# Fitting a minibinder to ribose-5-phosphate isomerase B

Our starting design was a helical minibinder of 67 residues, and it had no convincing modelled position on its target, ribose-5-phosphate isomerase B.

Here is the target: MRIHIATDHAGLEFSTQLQHHLAAAGHDVVDHGPVEYDALDDYPSFCIRAAQAVVRDQEAGIEALGVVFGGSGNGEQIAANKVLGVRAALAWSIATAELAREHNDANVIAIGARQHTFDEAVTFIDRFIATPFSGEERHARRIAQLAAYETDGSLEPDPRAERGQPDVLDADDSSFDPEAG

And here is the starting binder: MSEEAIELLERMLERRSNGEELSEEDVERFVSSILPITARGYLLLFKYMSPASREFFESYIARLRSR

Here is the predicted structure of the unmutated complex.
């Protein structure tokens, strides 16, 4: 499978080791940078390029996924998700790596390089790559909702708007319930 | 989304609602009529059609035509 990789400076050692691991497993690894340590590098352009490459390969019918690394992985996830058609998921366990694929058809995994050992991170990434989308209709429907939003800003109707009343969020009928979540 | 894309979406919805497979020609035209990566999200849902899936597409098409 083709695997696109990008990182910030905090993930550079993990990225180097990961590339050797994936190549030894027979994957086609593409490194979108950075190549050298530079504490002043700005990671979003690296992550966006990797995410764009995933989308381009998938549009061309090439099986491809992305891996982005950072200190916590949050910024890399956010940057990757700016690319249309990217579903980047932050994973911190085997279960979250599987669910990113099974339920969300995520095409990019984000890892916090300062949050995990290399062996843990490799385990999450290997599980992400090996896990197919489950094919459950409810998950496919939610993905189609994201596609509609990306295409034309379309959203499912707001249930509160269907009541035919102006929304009075600060009135006695407050819809905010901090205990309901 | 263009009028052609909406018409293809409607035709695909009608076929799947009748239990028929999508036409390869209609799929190719639909993919060509919008960004190919976003077309995958719609086509994924068409693979698994249910009453909820039909309602999604019907509601979506209605919103597109009201614009």
């Amino acid at each position: 499978m083709r695997i696109h990789i990008a990182t910030d400076h905090a993930g550079l050692e993990f990225s180097t080791q990961l590339q050797h691991h994936l190549a030894a497993a027979g994957h086609d690894v593409v490194d979108h940078g950075p190549v050298e340590y530079d504490a002043l590098d700005d990671y979003p352009s690296f992550c966006i390029r990797a995410a764009q490459a995933v989308v381009r390969d998938q549009e061309a019918g090439i099986e491809a996924l992305g891996v982005v690394f950072g200190g916590s992985g949050n910024g890399e996830q956010i940057a990757a998700n700016k690319v249309l058609g990217v579903r980047a998921a932050l994973a911190w366990s085997i279960a979250t790596a599987e669910l990113a694929r099974e339920h969300n058809d995520a095409n990019v995994i984000a890892i916090g390089a300062r949050q995990h050992t290399f062996d843990e991170a490799v385990t999450f990434i290997d599980r992400f790559i090996a896990t197919p989308f489950s094919g459950e209709e409810r998950h496919a429907r939610r993905i189609a909702q994201l596609a509609a939003y990306e295409t034309d800003g379309s959203l499912e109707p707001d249930p509160r708007a269907e009541r035919g009343q102006p929304d009075v969020l600060d009135a006695d009928d407050s819809s905010f319930d901090p205990e309901a979540g | 989304m263009s009028e052609e894309a909406i018409e293809l979406l409607e035709r695909m919805l009608e076929r799947r609602s009748n239990g028929e497979e999508l036409s390869e020609e209609d799929v190719e035209r639909f993919v060509s009529s919008i960004l190919p990566i976003t077309a995958r999200g719609y086509l994924l849902l068409f693979k698994y059609m249910s009453p909820a899936s039909r309602e999604f597409f019907e509601s979506y098409i209605a919103r597109l035509r009201s614009r």

Every structure and outcome I'll describe was computed, and none was measured. Each mutant was made from the best design so far, which I'll call the reference, and was compared with it. Mutations were always in the binder.

## Helix 3 and its neighbouring loops

Here's my read on Gly41Ala/Leu44Arg/Ser50Asp: a predicted gain in affinity. The binder now took up a defined position. On helix 3, Arg44 formed a salt bridge with target Asp105 and lay against target Phe133, while Ala41 just brushed target Ile143, Ala144 and Ala147. In the following loop, Asp50 paired with target Arg141.

Both new charges also had a like-charged target neighbour, Arg87 for Arg44 and Glu137 for Asp50. Perhaps the attractions outweighed the repulsions, and alanine may have steadied the helix, but I can't divide the credit. This mutant became the reference.

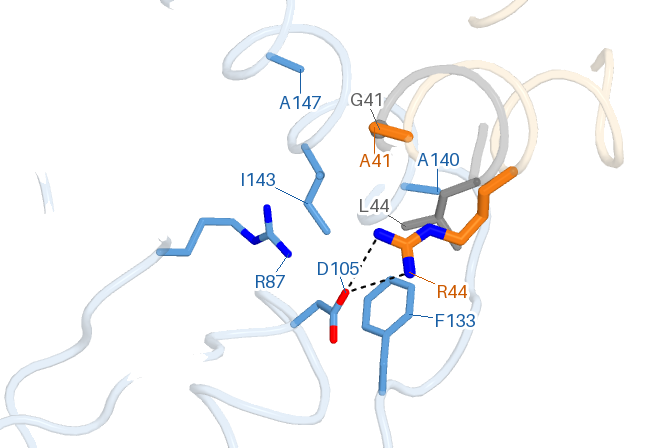
Leu44Arg and Gly41Ala near target Arg87, Asp105, Phe133 and Ile143, with old side chains gray, new ones orange and target residues blue. Throughout, dashed lines are the polar contacts of just the one model drawn; the description keeps to bonds found in a majority of the models.

The binder bearing Arg44Met/Ser53Arg/Ser59Arg was predicted to engage the target far less tightly than the reference. It could no longer be placed reliably. Methionine had no charge to offer target Asp105. On helix 4, Ser53 had hydrogen-bonded to target Arg141, so an arginine there may have met crowding and repulsion. Ser59 had only grazed target Glu156 and Pro157.

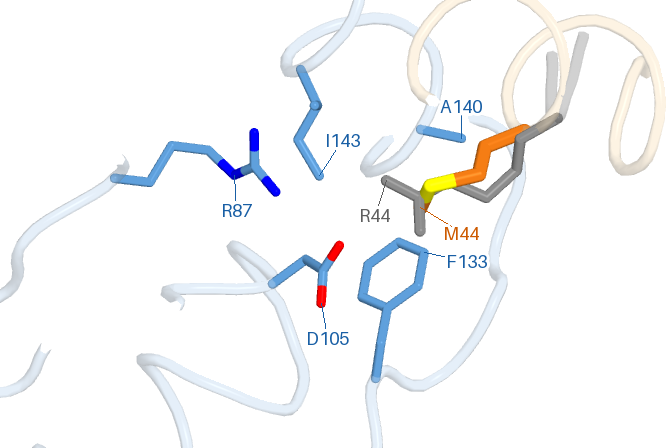
Arg44Met with target Arg87, Asp105 and Phe133.

The computed binding verdict on Ser23Pro/Arg44Leu: worsened. Loop position 23 had no lasting target contact before or after. Leu44 still lay against target Phe133 and also met Ala140, but the salt bridge to Asp105 was gone. I infer that nonpolar contact did not make up for the charge pair, though the proline could have acted indirectly.

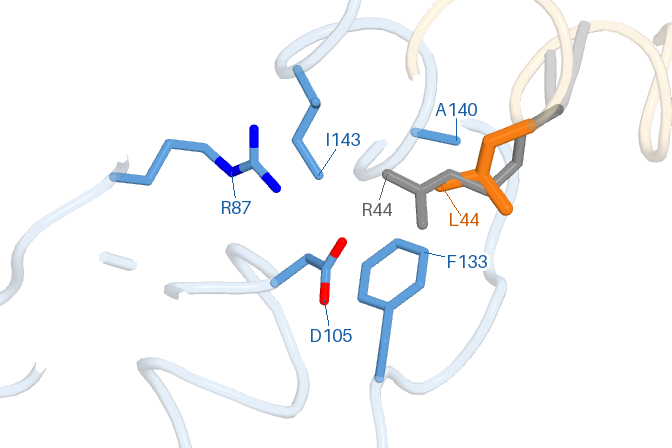
Arg44Leu with target Asp105, Phe133 and Ala140.

## The aromatic side chains

With Tyr42Thr/Tyr48Phe, both on helix 3, the predicted affinity fell. The binder's placement became uncertain. Tyr42 had covered target Ala144 and Ala148 and hydrogen-bonded to the backbone of Ala148, probably beyond a threonine's reach. Tyr48 had rested on target Gly135, Glu137 and Ala140, hydrogen-bonding to the Gly135 backbone. Phenylalanine kept that ring without its hydroxyl. Either mutation could have been responsible.

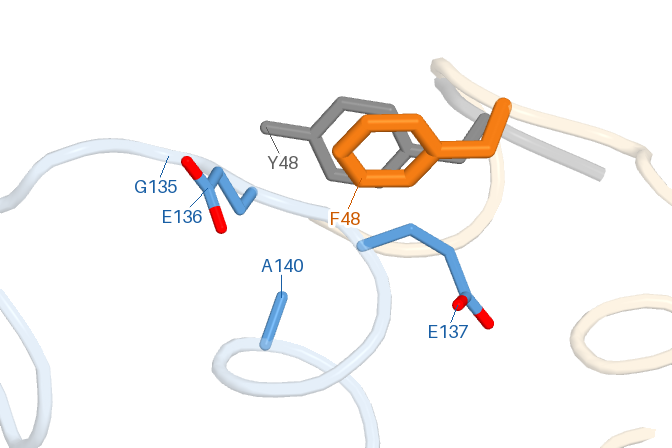
Tyr48Phe with target Gly135, Glu137 and Ala140.

Leu45Tyr/Phe56Arg was strongly unfavorable for predicted binding. No clear pose emerged. Leu45 on helix 3 had sat against target Ala140 and Arg141, and Phe56 on helix 4 against target Arg141, Ala144, Gln145 and Glu156. Tyrosine may have been too bulky at 45, while arginine at 56 swapped a nonpolar ring for a positive charge at a site next to Arg141.

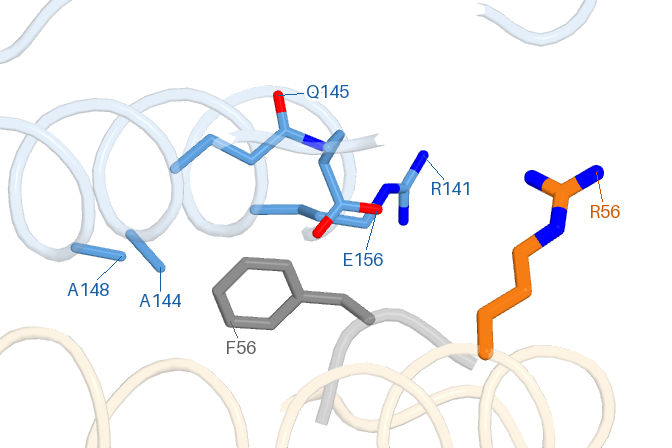
Phe56Arg, laid onto the reference pose, with target Arg141, Ala144, Gln145 and Glu156.

## Around the start of helix 3

My read on Ile37Pro/Tyr48Phe/Arg63Gln is a large predicted loss of affinity. The model gave no dependable arrangement. Ile37 had touched target Val55, Glu59 and Gly85, with a backbone hydrogen bond to Glu59 that proline, lacking an amide hydrogen, might have disrupted. On helix 4, Arg63 had made a salt bridge to target Glu156 and hydrogen bonds to Ser154 and the Leu155 backbone. Glutamine could not supply that charge, and the Tyr48 hydroxyl was missing again too.

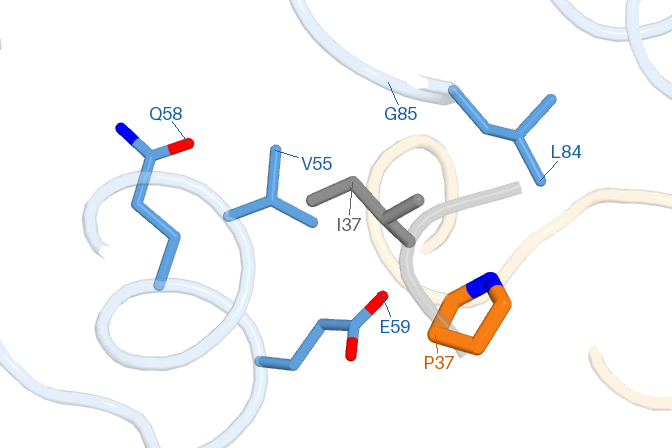
Ile37Pro with target Val55, Glu59 and Gly85.

The binder carrying Pro36Gly/Ile37Gly/Arg63Tyr was expected to hold the target much less tightly than the reference. Its position was unresolved. Pro36, like Ile37, had leaned on target Glu59, and consecutive glycines may have loosened the start of the helix. Tyrosine at 63 also removed the charge that had paired with target Glu156.

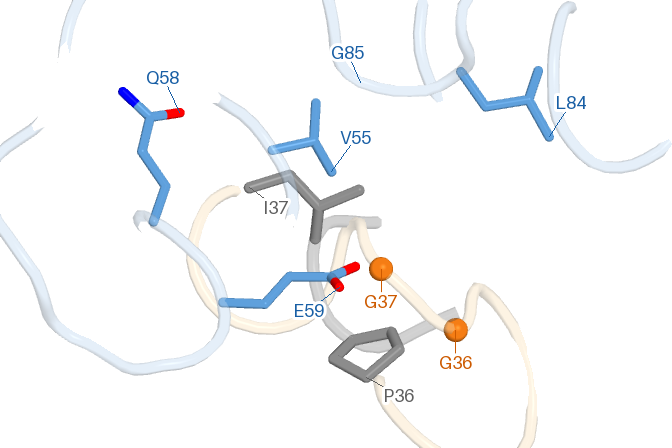
Pro36Gly and Ile37Gly, laid onto the reference pose, with target Val55, Glu59 and Gly85.

For Thr38Val/Arg44Leu/Glu58Ser, the verdict on predicted binding was much worse. The binder had no settled placement. Thr38 had hydrogen-bonded to target Thr151, and valine offered a similar shape with no hydroxyl. Glu58, on helix 4, had made no regular target contact. Since the earlier mutant with Leu44 had kept its pose without the bridge to target Asp105, I suspect the other mutations added to the damage.

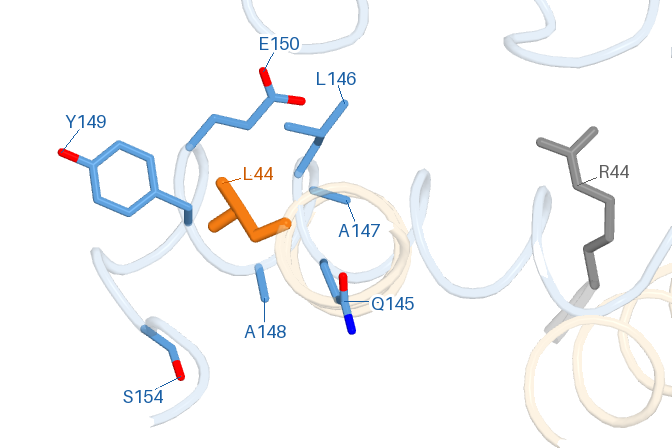
Arg44Leu, laid onto the reference pose, with target Gln145 through Glu150 and Ser154 drawn.

## The face of helix 4

With Ser53Phe/Arg63Tyr, the computed affinity dropped sharply. No trustworthy pose remained. Large rings replaced the small serine that had bonded to target Arg141 and the arginine that had paired with target Glu156. Crowding at 53 and lost charge at 63 were both plausible causes.

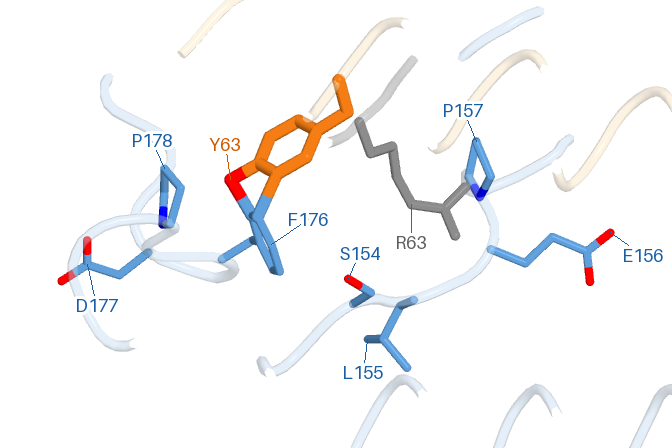
Arg63Tyr with target Ser154, Leu155, Glu156 and Pro157.

Ser53Leu/Phe56Ala/Tyr60Phe was highly unfavorable for modelled binding. The binder's position was again in doubt. Tyr60 had lain across target Ala148, Asp152 and Ser154, making a hydrogen bond to Asp152 that phenylalanine could not. Alanine removed the ring at 56 from beside target Ala144 and Gln145, and leucine put bulk at 53 in place of the bond to target Arg141.

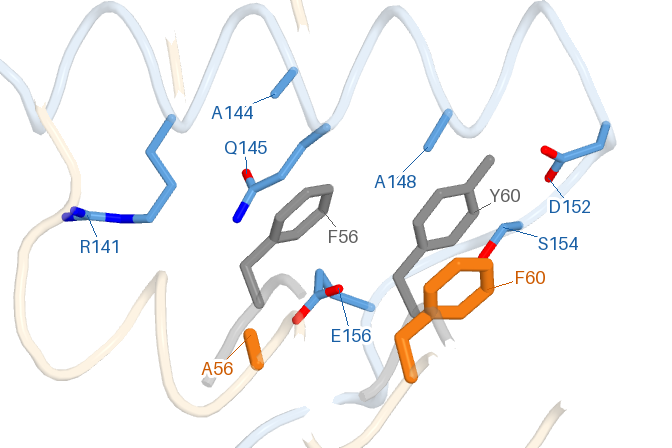
Phe56Ala and Tyr60Phe, laid onto the reference pose, with target Ala144, Gln145, Ala148 and Asp152.

I read Arg44Ile/Ser53Asp/Phe56Ala as a large loss in predicted affinity. It yielded no reliable pose. You might expect Asp53 to suit target Arg141, the serine's old partner. But any benefit would have been hidden, because this mutant also gave up the salt bridge to target Asp105 and the ring at 56.

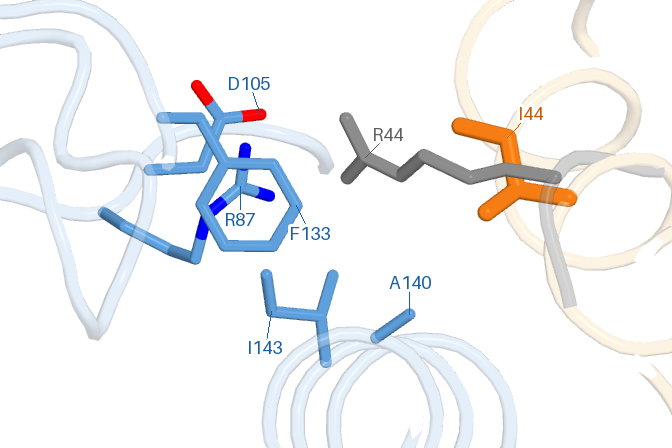
Arg44Ile, laid onto the reference pose, with target Arg87, Asp105 and Phe133.

The binder with Leu45Tyr/Ala52Tyr/Ser59His was modelled as binding far more weakly than the reference. It could not be positioned with confidence. Leu45 and Ala52 had both sat against target Arg141, so two tyrosines may have overfilled that space. Ser59 had little contact to lose.

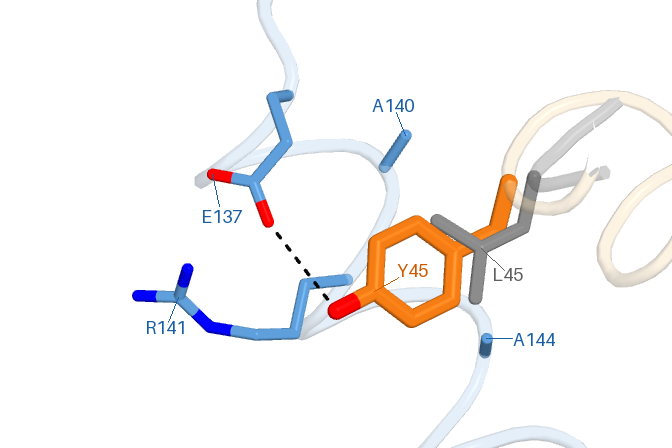
Leu45Tyr with target Glu137, Ala140, Arg141 and Ala144.

The predicted binding verdict on Tyr48Val/Phe56Trp: improved. Trp56 kept contact with target Ala144, Gln145 and Glu156, traded Arg141 for Ala148, and added a hydrogen bond to Glu156, which tryptophan's ring nitrogen can donate. Val48 touched only target Glu137, so the old bond to Gly135 was dispensable here. Elsewhere, Arg63 settled against target Leu155, and Ala52 eased away from target Arg141.

The larger ring is a tempting explanation, but it was not tested alone. Both mutations were carried into the new reference.

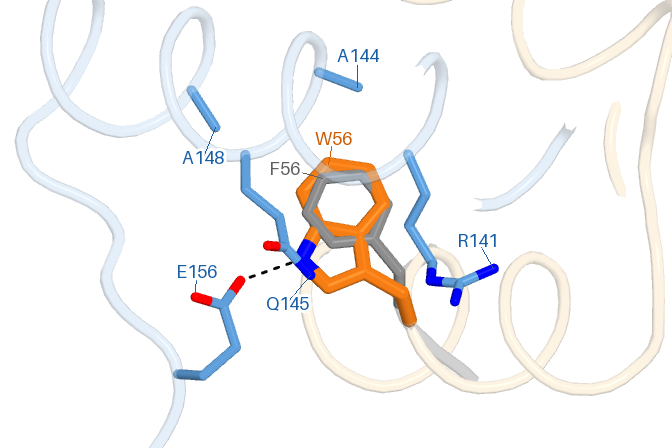
Phe56Trp with target Ala144, Gln145, Ala148 and Glu156.

With Ala52Gln/Trp56Gln, the expected affinity fell steeply. The defined pose disappeared. Glutamine can donate a hydrogen bond, but probably could not cover target Ala144 and Ala148 as tryptophan had. At 52, it put a longer side chain where alanine had only skimmed target Arg141.

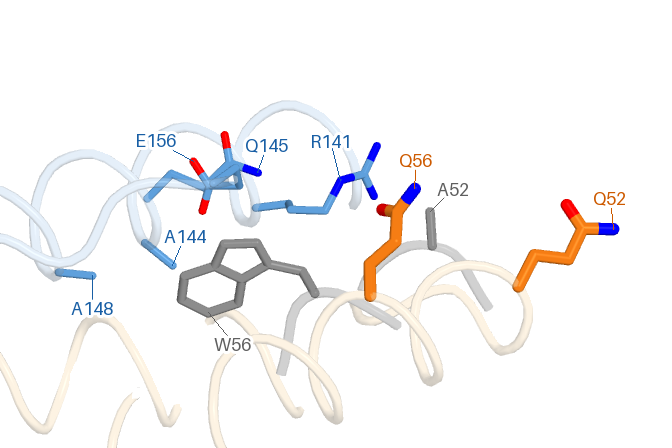
Trp56Gln and Ala52Gln, laid onto the reference pose, with target Arg141, Ala144, Ala148 and Glu156.

## The edges of the interface

Ile37Ser/Ser53Gly/Ser59Arg was strongly favorable for predicted binding. Ser59 had made no steady contact in the reference, whereas Arg59 formed a salt bridge with target Glu156. Gly53 exchanged the serine's bond to target Arg141 for a backbone hydrogen bond to target Glu137. Ser37 gave up isoleucine's packing and backbone bond, only brushing target Glu59, Leu84 and Gly85.

Other contacts shifted too. Binder Arg44, Leu45 and Trp56 gained contact with target Ala140, Glu137 and Arg141, respectively. Asp50 lost its bridge to target Arg141, Trp56 its hydrogen bond to target Glu156, and Arg63 its packing against target Leu155. Glycine may have let the helices seat more closely, though no mutation was isolated. Notice that Ser59Arg had also appeared in a much poorer mutant, so its companions seem to have mattered. All three mutations entered the reference.

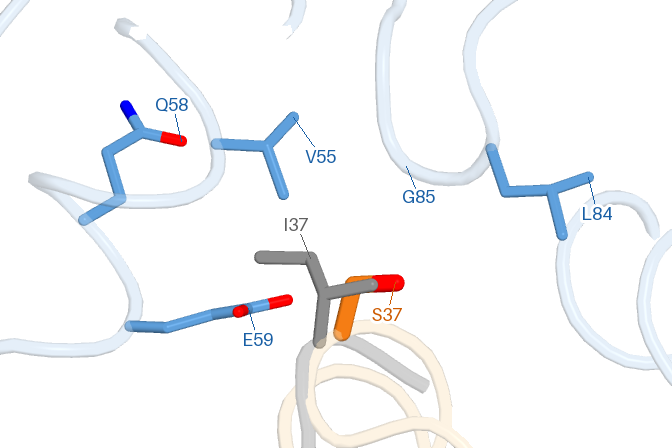
Ile37Ser with target Val55, Glu59, Leu84 and Gly85.

Here's my read on Thr38Phe/Tyr42Met/Ala52Glu: a predicted loss in affinity. Phe38 spread over target Ala147, Ala148 and Thr151 but lacked threonine's hydrogen bond to Thr151. Met42 kept target Ala144 and lost Ala148, while Leu45 picked up Ala144. Glu52 gained a salt bridge to target Arg141, at the price of sitting near the negative Glu137. The new contacts apparently did not repay those costs, and the reference stood.

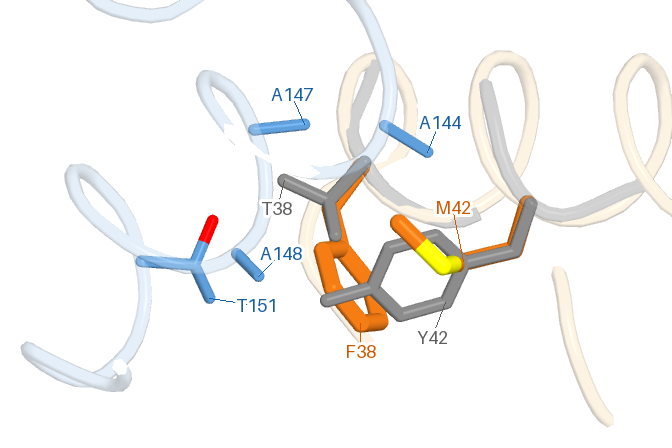
Thr38Phe and Tyr42Met with target Ala144, Ala147, Ala148 and Thr151.

## The interface as a whole

The best design carried Ile37Ser/Gly41Ala/Leu44Arg/Tyr48Val/Ser50Asp/Ser53Gly/Phe56Trp/Ser59Arg. It had a confidently modelled interface and far better predicted binding than the start.

Its sequence was: MSEEAIELLERMLERRSNGEELSEEDVERFVSSILPSTARAYLRLFKVMDPAGREWFERYIARLRSR

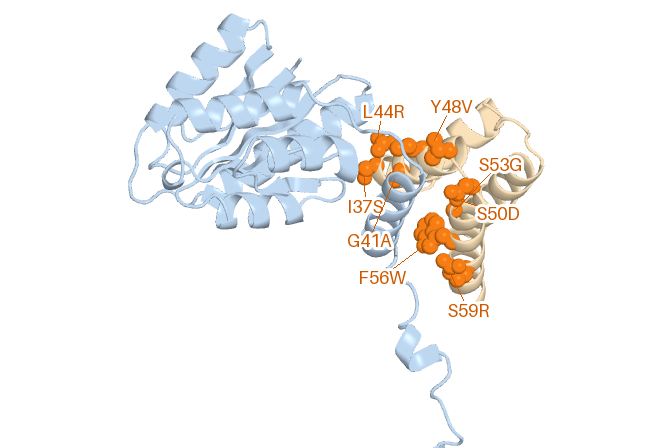
The whole final complex, with the target pale blue, the binder pale orange and side chains that differ from the start as orange spheres.

So what does this target want? The predictions favor binder helices 3 and 4 lying along the target helix from Glu137 to Asp152. In the middle, they favor leucine at 45 and aromatic rings at 42, 56 and 60, covering the target's small alanines. Around these, they favor threonine at 38 for target Thr151, the Tyr60 hydroxyl for target Asp152, arginine at 44 for target Asp105, and arginines at 59 and 63 for target Glu156. Positions 52 and 53 did best when small.

The predictions argue against bulky residues at 52 and 53, tyrosine at 45, removing the ring at 42 or 56, and dropping the positive charge at 44 or 63. Because the mutations always came in groups, each of these preferences remains an inference.